User: The target is a bacterial peptidase A2 domain-containing protein, and the design is a 70-residue minibinder. How does it sit?

Target: MFWVRFDPTRPDVRFWARLLSLRGIVWCEMVLDTGSSRTVLDERLLARAGYDLIASPKVTVTTASGRMEAKIVTVRQISALGISADDFPVLAMPLSQPLGIDGLLGLDFLRLRNLFCNFEKGILLTLPFSRNLTHRFALSAQIFAAL

Starting design: MIELTDDERDVFEVYVEFMRQNGIDLSREELLELFLSPGLFRIDDEGRLRPFTPEEAREYADAFEEFRRR

In silico complex, binder last:
């Protein structure tokens, strides 16, 4: 089981993600964003990590404030909330510097596990899907199937 | 007997309450076994989740601890 503590008094839920880049490990402060279909990383962070944004494909994305352009960057590995994903496509966009965040973890990543959030204690829990459990966790599979 | 840190105990009690609220009829000992099961997973070449090896988990934890010290 994986868990992380967060400050439940903040207007957002933050946690650290590990980005494996061409230049080593970069730790990213991420916001939990169930309102976004795509995971976003700050484009300057990706450039400093050694990703080539000039050669990256462009896409148009729709935001609450309108349409804007972003780059698709396939990161070597991103790890968050107990899942490590290789060759994971993210959107590279400028993020506000005063917020001090490096990215938004969207539904494309979040749907890989069940999420449970306890705001009273500031605890975010993740559980594997019952269908993804090994034979060693057969009892666990029975529990998750009943949910 | 398994000993939990204070932080782990708090999280375990949240987990136990959640499982009970969802109608899971397991003993506290069985719930503890599930709670202590591997929590870090990697996507394999076939798109399946596999647990981290003990070495992978240790390397992840060491890297995070080093980062937090700086």
């Amino acid at each position: 089981m994986f868990w992380v503590r967060f400050d439940p008094t903040r207007p957002d839920v933050r946690f650290w993600a590990r980005l494996l880049s061409l230049r080593g490990i970069v730790w990213c402060e991420m916001v939990l964003d169930t309102g976004s279909s795509r995971t976003v990383l700050d484009e300057r962070l990706l450039a400093r990590a050694g990703y080539d944004l000039i050669a990256s494909p462009k896409v148009t994305v729709t935001t609450a404030s309108g349409r804007m352009e972003a780059k698709i960057v396939t990161v070597r590995q991103i790890s968050a909330l107990g899942i490590s994903a290789d060759d994971f496509p993210v959107l590279a966009m400028p993020l506000s510097q005063p917020l001090g965040i490096d990215g938004l973890l969207g539904l494309d990543f979040l749907r890989l596990r069940n999420l449970f959030c306890n705001f009273e204690k500031g605890i975010l829990l993740t559980l594997p899907f019952s269908r993804n459990l090994t034979h060693r966790f057969a009892l666990s599979a029975q529990i998750f199937a009943a949910l | 007997m398994i000993e939990l840190t204070d932080d782990e105990r708090d999280v375990f009690e949240v987990y136990v309450e959640f499982m009970r609220q969802n109608g899971i009829d397991l003993s506290r000992e069985e719930l503890l076994e599930l709670f202590l099961s591997p929590g870090l997973f990697r996507i394999d070449d076939e798109g399946r989740l596999r647990p981290f090896t003990p070495e992978e988990a240790r390397e992840y934890a060491d890297a995070f601890e080093e980062f937090r010290r700086r």

Expert: All structures and binding effects here are computed, not measured. The binder's first helix lies across target Trp3, Arg5 and Ile123. Its first strand pairs with the target backbone at Gly82 and Ser84, and its third helix covers target Trp16 and Trp27. This design is the first baseline.

User: The first trial is Phe35Asp+Phe64Leu. Phe35 rests on target Met1 and Trp3, and Phe64 on target Trp16 and Trp27. What happens?

Expert: Predicted affinity decreases sharply, and the variant has no reliable pose. Losing two rings from hydrophobic patches may be costly, but neither change can be blamed alone.

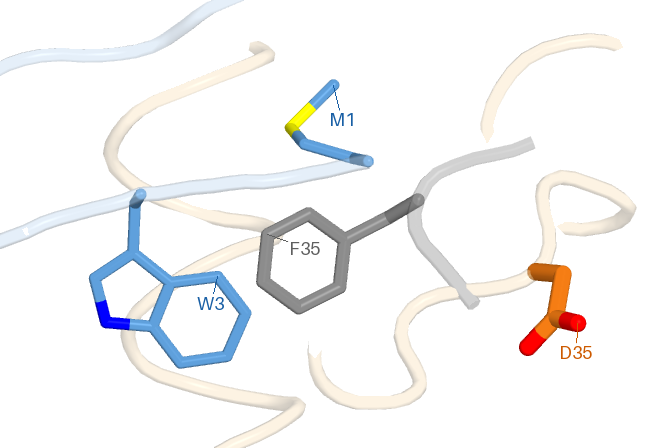
Phe35Asp overlaid on the earlier pose by target Met1 and Trp3, with the old side chain gray, the new orange and target residues blue. The close-ups each come from a single predicted structure, whose polar contacts are dashed; the text goes by what most predictions agree on, which may be fewer bonds.

User: And Phe67Met? That ring lies against target Trp16 and Trp27.

Expert: It is predicted to diminish binding. The pose is uncertain, but flexible methionine may suit the tryptophans less than a flat ring does.

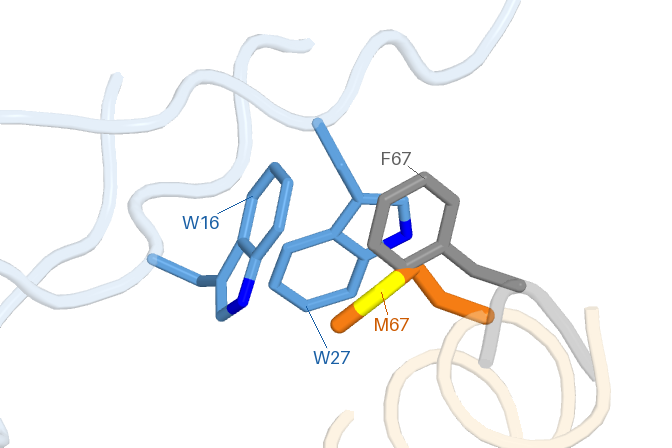
Phe67Met beside target Trp16 and Trp27.

User: What about Phe35Ile, at the contact with target Met1 and Trp3?

Expert: This is expected to be a weaker binder, with no dependable pose. Hydrophobicity alone may not be enough here.

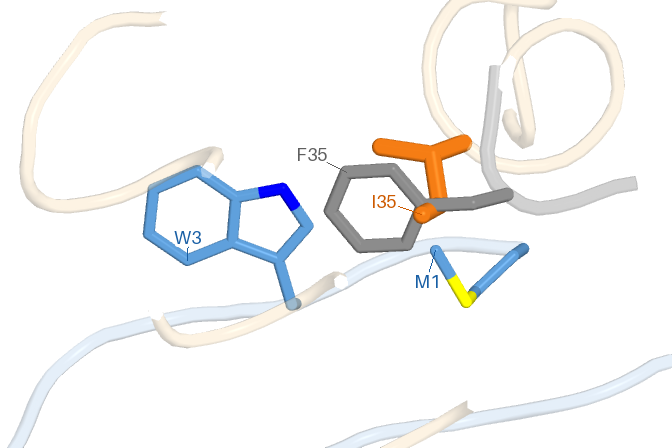
Phe35Ile beside target Met1 and Trp3.

User: Ile43 touches target Ile83 and Ala85 and makes a backbone hydrogen bond to Ser84. What does Ile43Leu do?

Expert: It is predicted to boost binding and becomes the baseline. Leu43 keeps the backbone bond and the Ala85 contact, trading target Ile83 for Leu112. Branching farther from the backbone probably helps it reach that leucine.

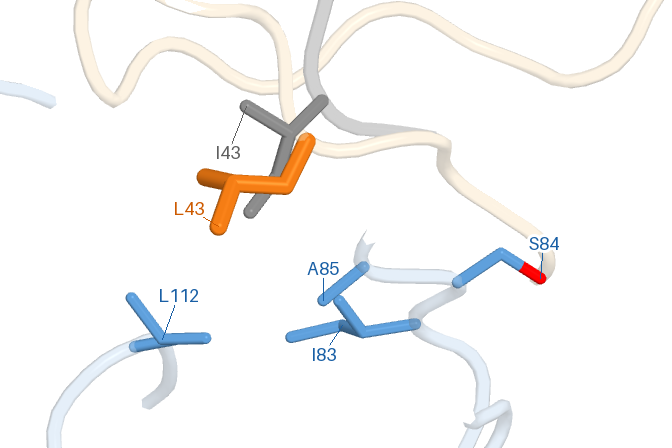
Ile43Leu among target Ile83, Ser84, Ala85 and Leu112.

User: Next is Phe41Met+Phe52Glu. Phe41 bonds through its backbone to target Gly82 and Ser84 and leans on Arg113, while Phe52 touches target Ser84.

Expert: Predicted affinity decreases. Met41 keeps the backbone bonds but moves to target Ile83, and Glu52 hydrogen-bonds to Ser84. The binder loses backbone bonds to target Met1 and the contact with Leu112. Those losses may matter, though the two changes cannot be separated.

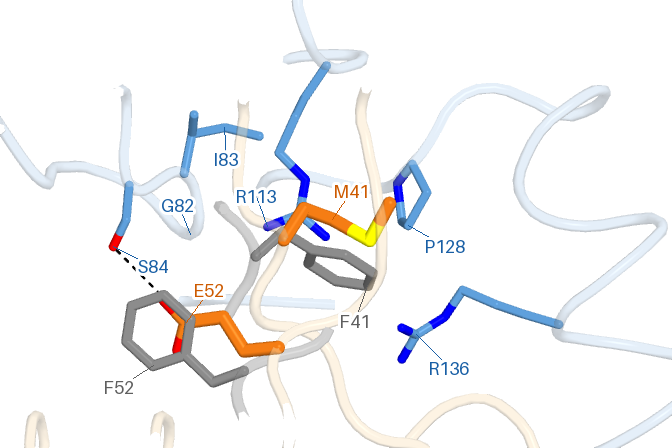
Phe41Met+Phe52Glu near target Gly82, Ile83, Ser84 and Arg113.

User: How does Val11Met+Phe35Leu fare? Val11 sits on target Trp3 and Ile123. Phe35 contacts target Trp3 and Met1, with a backbone bond to the latter.

Expert: The pair is expected to be a much weaker binder, and its placement is unresolved. Crowding at 11, losing the ring at 35, or both could be responsible.

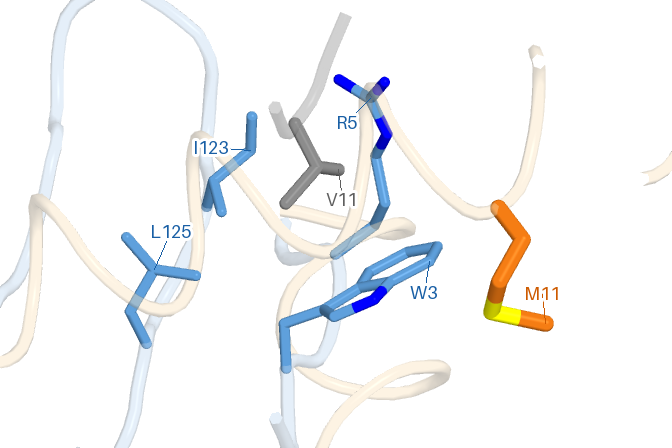
Val11Met overlaid on the earlier pose near target Trp3 and Ile123.

User: Ser37 has a backbone hydrogen bond to target Met1. What about Ser37Ile?

Expert: Predicted affinity decreases steeply. No trustworthy pose emerges, but a bulky, branched side chain might distort this binder loop.

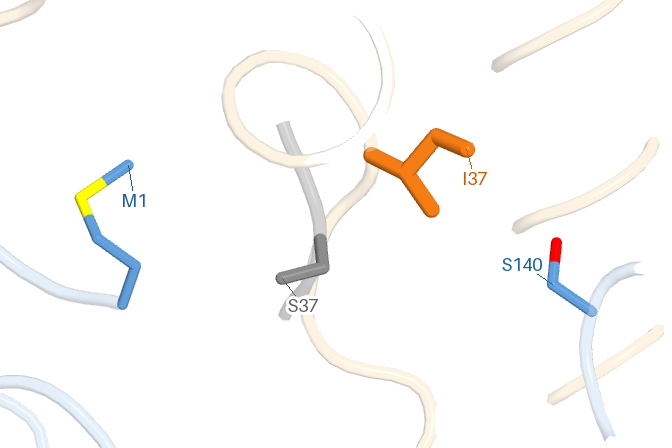
Ser37Ile near target Met1 and Ser140.

User: And Phe67Trp, against target Trp16 and Trp27?

Expert: It is predicted to diminish binding greatly. Trp67 still meets both tryptophans, while binder Phe35 loses its backbone bond to target Met1 and binder Asp45 nears the like-charged target Asp87. The larger ring may shift the binder, but the local contacts do not explain the drop.

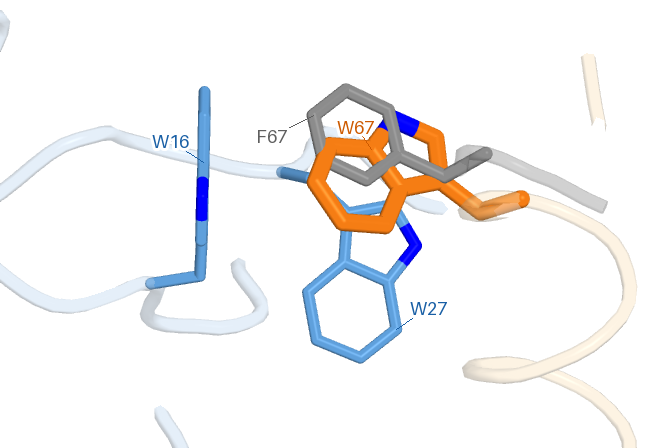
Phe67Trp beside target Trp16 and Trp27.

User: Asp7 touches target Trp3 and forms a salt bridge with Arg5. What does Asp7Trp do?

Expert: A far weaker binder is expected, with no reliable pose. Tryptophan cannot make the salt bridge, and its bulk may add to the cost.

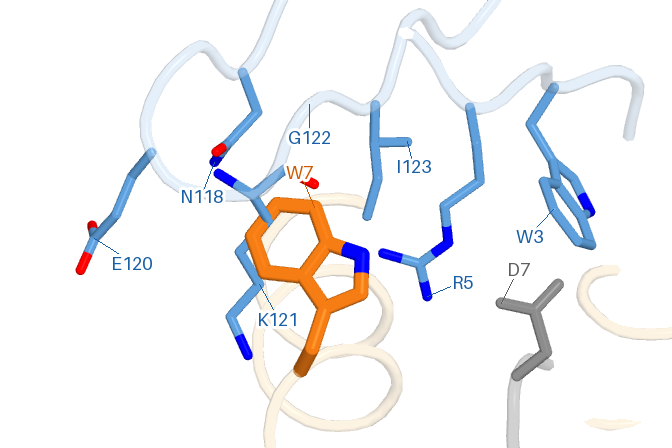
Asp7Trp overlaid on the earlier pose near target Trp3 and Arg5.

User: What about Val14Ile? The valine nestles among target Asn118, Lys121 and Ile123.

Expert: Predicted affinity decreases. Ile14 keeps the same partners, and the backbone bond from binder Phe35 to target Met1 disappears. The site may lack room for another carbon, though the contacts give no clear cause.

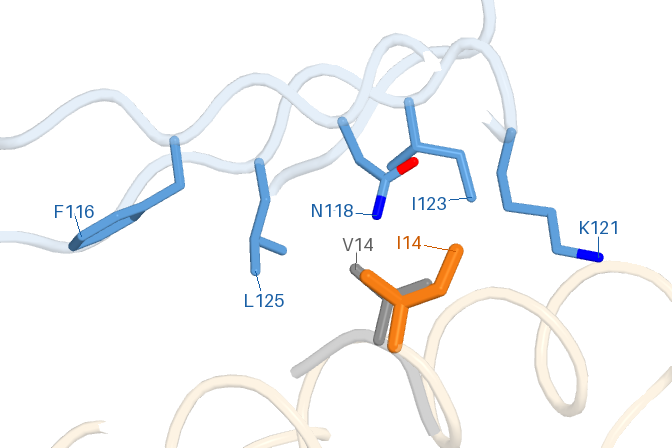
Val14Ile among target Asn118, Lys121 and Ile123.

User: Next is Val11Ala+Arg42His. Val11 contacts target Trp3 and Ile123, and Arg42 forms a salt bridge with target Asp86.

Expert: Together they are predicted to boost binding, and both enter the baseline. Ala11 keeps its partners, while His42 gives up the salt bridge and rests on target Ser84. Binder Glu8, Asp10 and Val14 gain packing against target Trp3, Arg5 and Leu125, respectively. Alanine may let the helix settle closer, but neither change is tested alone.

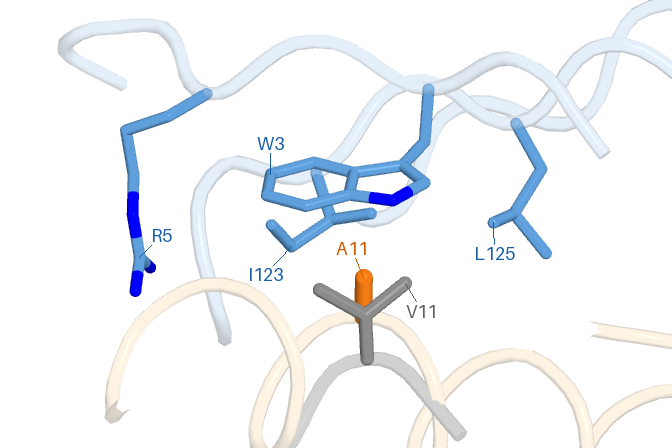
Val11Ala near target Trp3, Arg5, Ile123 and Leu125.

User: Tyr15 lies on target Met1, Leu125 and Leu127. How does Tyr15Arg fare?

Expert: Predicted affinity decreases sharply, and the pose is uncertain. A charged side chain probably suits this nonpolar patch poorly.

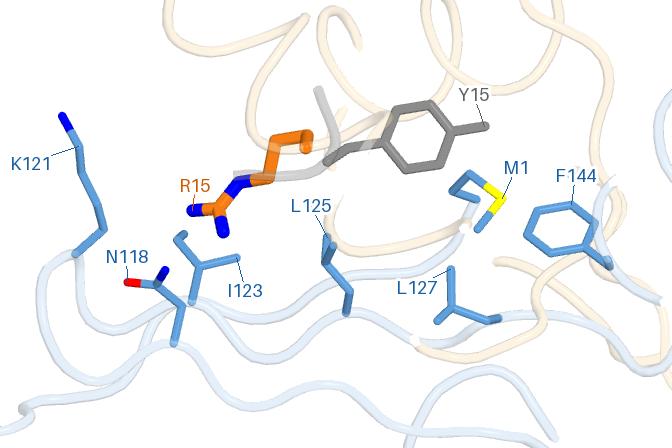
Tyr15Arg overlaid on the earlier pose near target Met1, Leu125 and Leu127.

User: What does Phe67Met do on this baseline, where the ring still meets target Trp16 and Trp27?

Expert: It is expected to be a much weaker binder. Met67 touches both tryptophans, and binder Phe35 loses its backbone bond to target Met1. With tryptophan also disfavored, phenylalanine's particular size and shape seem to matter.

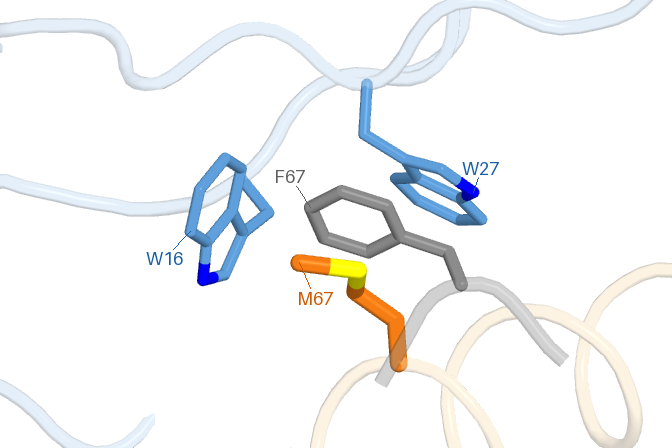
Phe67Met by target Trp16 and Trp27, with the old binder overlaid on the new pose.

User: And Glu8Arg? The glutamate lies against target Trp3.

Expert: That is predicted to diminish binding heavily. Without a dependable pose the cause is speculative, but a positive charge could be unwelcome on the helix that engages target Arg5.

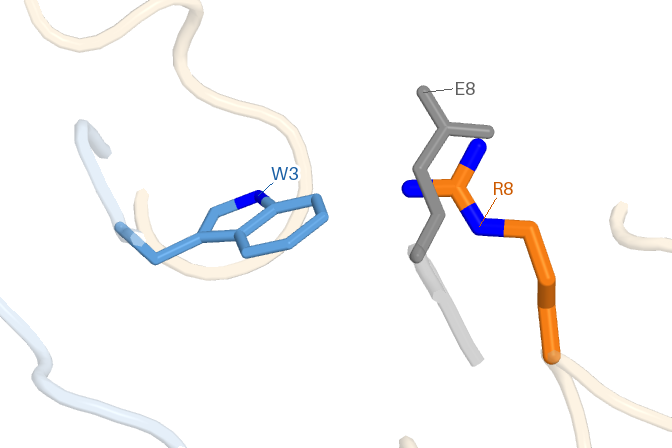
Glu8Arg overlaid on the earlier pose beside target Trp3.

User: Ala63 only grazes target Ile25 and Trp27. What about Ala63Phe?

Expert: Predicted affinity decreases. Phe63 presses on both and on target Arg18, but binder Tyr60 loses target Trp27, and contacts shift elsewhere. The new ring may displace its neighbor, offsetting what it adds.

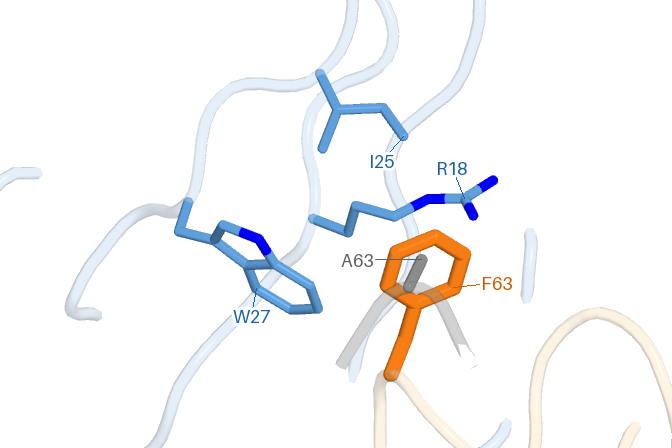
Ala63Phe by target Arg18, Ile25 and Trp27, with the old binder overlaid on the new pose.

User: Phe52 touches target Ser84. What does Phe52Met do?

Expert: It is expected to be a stronger binder and becomes the baseline. Met52 keeps that contact, binder His42 gains a hydrogen bond to target Asp86, and binder Met19 moves from target Ile143 to Leu147. Methionine's flexibility may help the nearby strand settle. Binder Phe35 loses its backbone bond to target Met1 here too, so that loss alone is unlikely to explain the earlier drops.

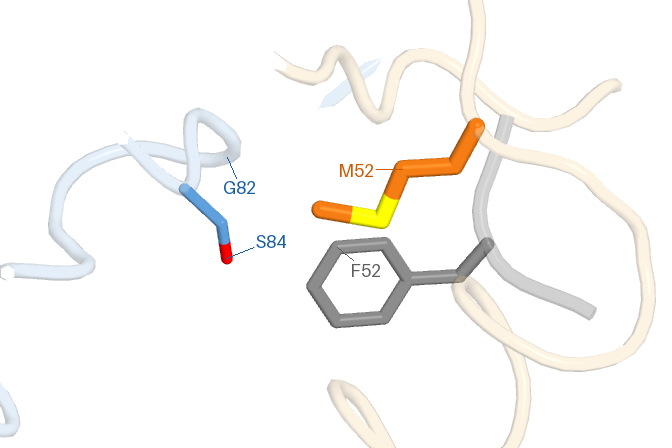
Phe52Met near target Gly82 and Ser84.

User: Glu33 has no lasting contact with the target. What about Glu33Tyr?

Expert: Predicted affinity decreases greatly, with no reliable pose. The contacts offer no explanation.

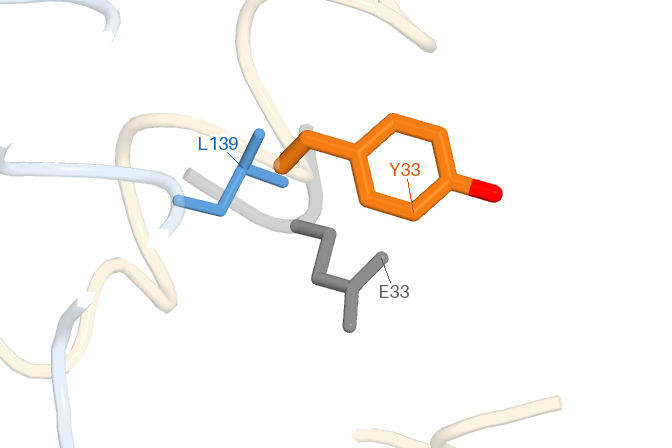
Glu33Tyr overlaid on the earlier pose near target Leu139.

User: Which design is best overall?

Expert: The one carrying Val11Ala+Arg42His+Ile43Leu+Phe52Met. It is expected to be a much stronger binder than the starting design, and its interface is modelled with confidence.

Final design: MIELTDDERDAFEVYVEFMRQNGIDLSREELLELFLSPGLFHLDDEGRLRPMTPEEAREYADAFEEFRRR

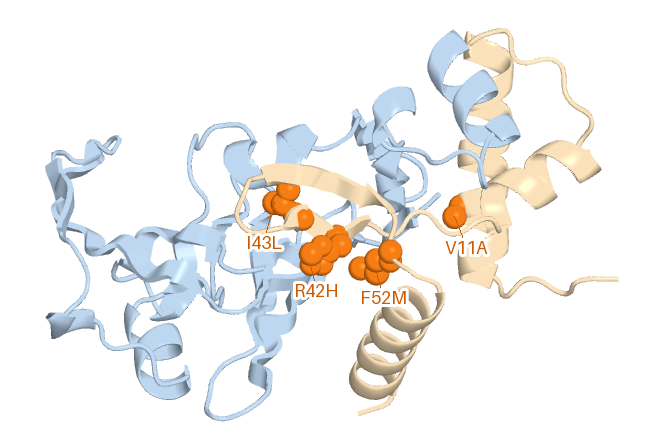
The final complex, with the target pale blue, the binder pale orange and the changed side chains as orange spheres.

User: So what does this target want from a binder?

Expert: The predictions favor an acidic start to the first helix, with Asp7 and Asp10 pairing with target Arg5 and Glu8 against Trp3. Compact side chains suit binder positions 11 and 14, over target Ile123. Aromatic rings are favored at binder Tyr15 and Phe35, around target Met1, and at Phe67, against target Trp16 and Trp27.

The binder strand at 41 to 43 pairs with the target backbone from Gly82 to Asp86. There the predictions favor leucine at 43, reaching target Leu112, and methionine nearby at 52. Histidine at 42 has support only together with alanine at 11.

They argue against arginine at binder position 8 or 15, replacing Phe35 or Phe67, and adding bulk at 7, 14, 33, 37 or 63, even where a larger side chain makes new contacts.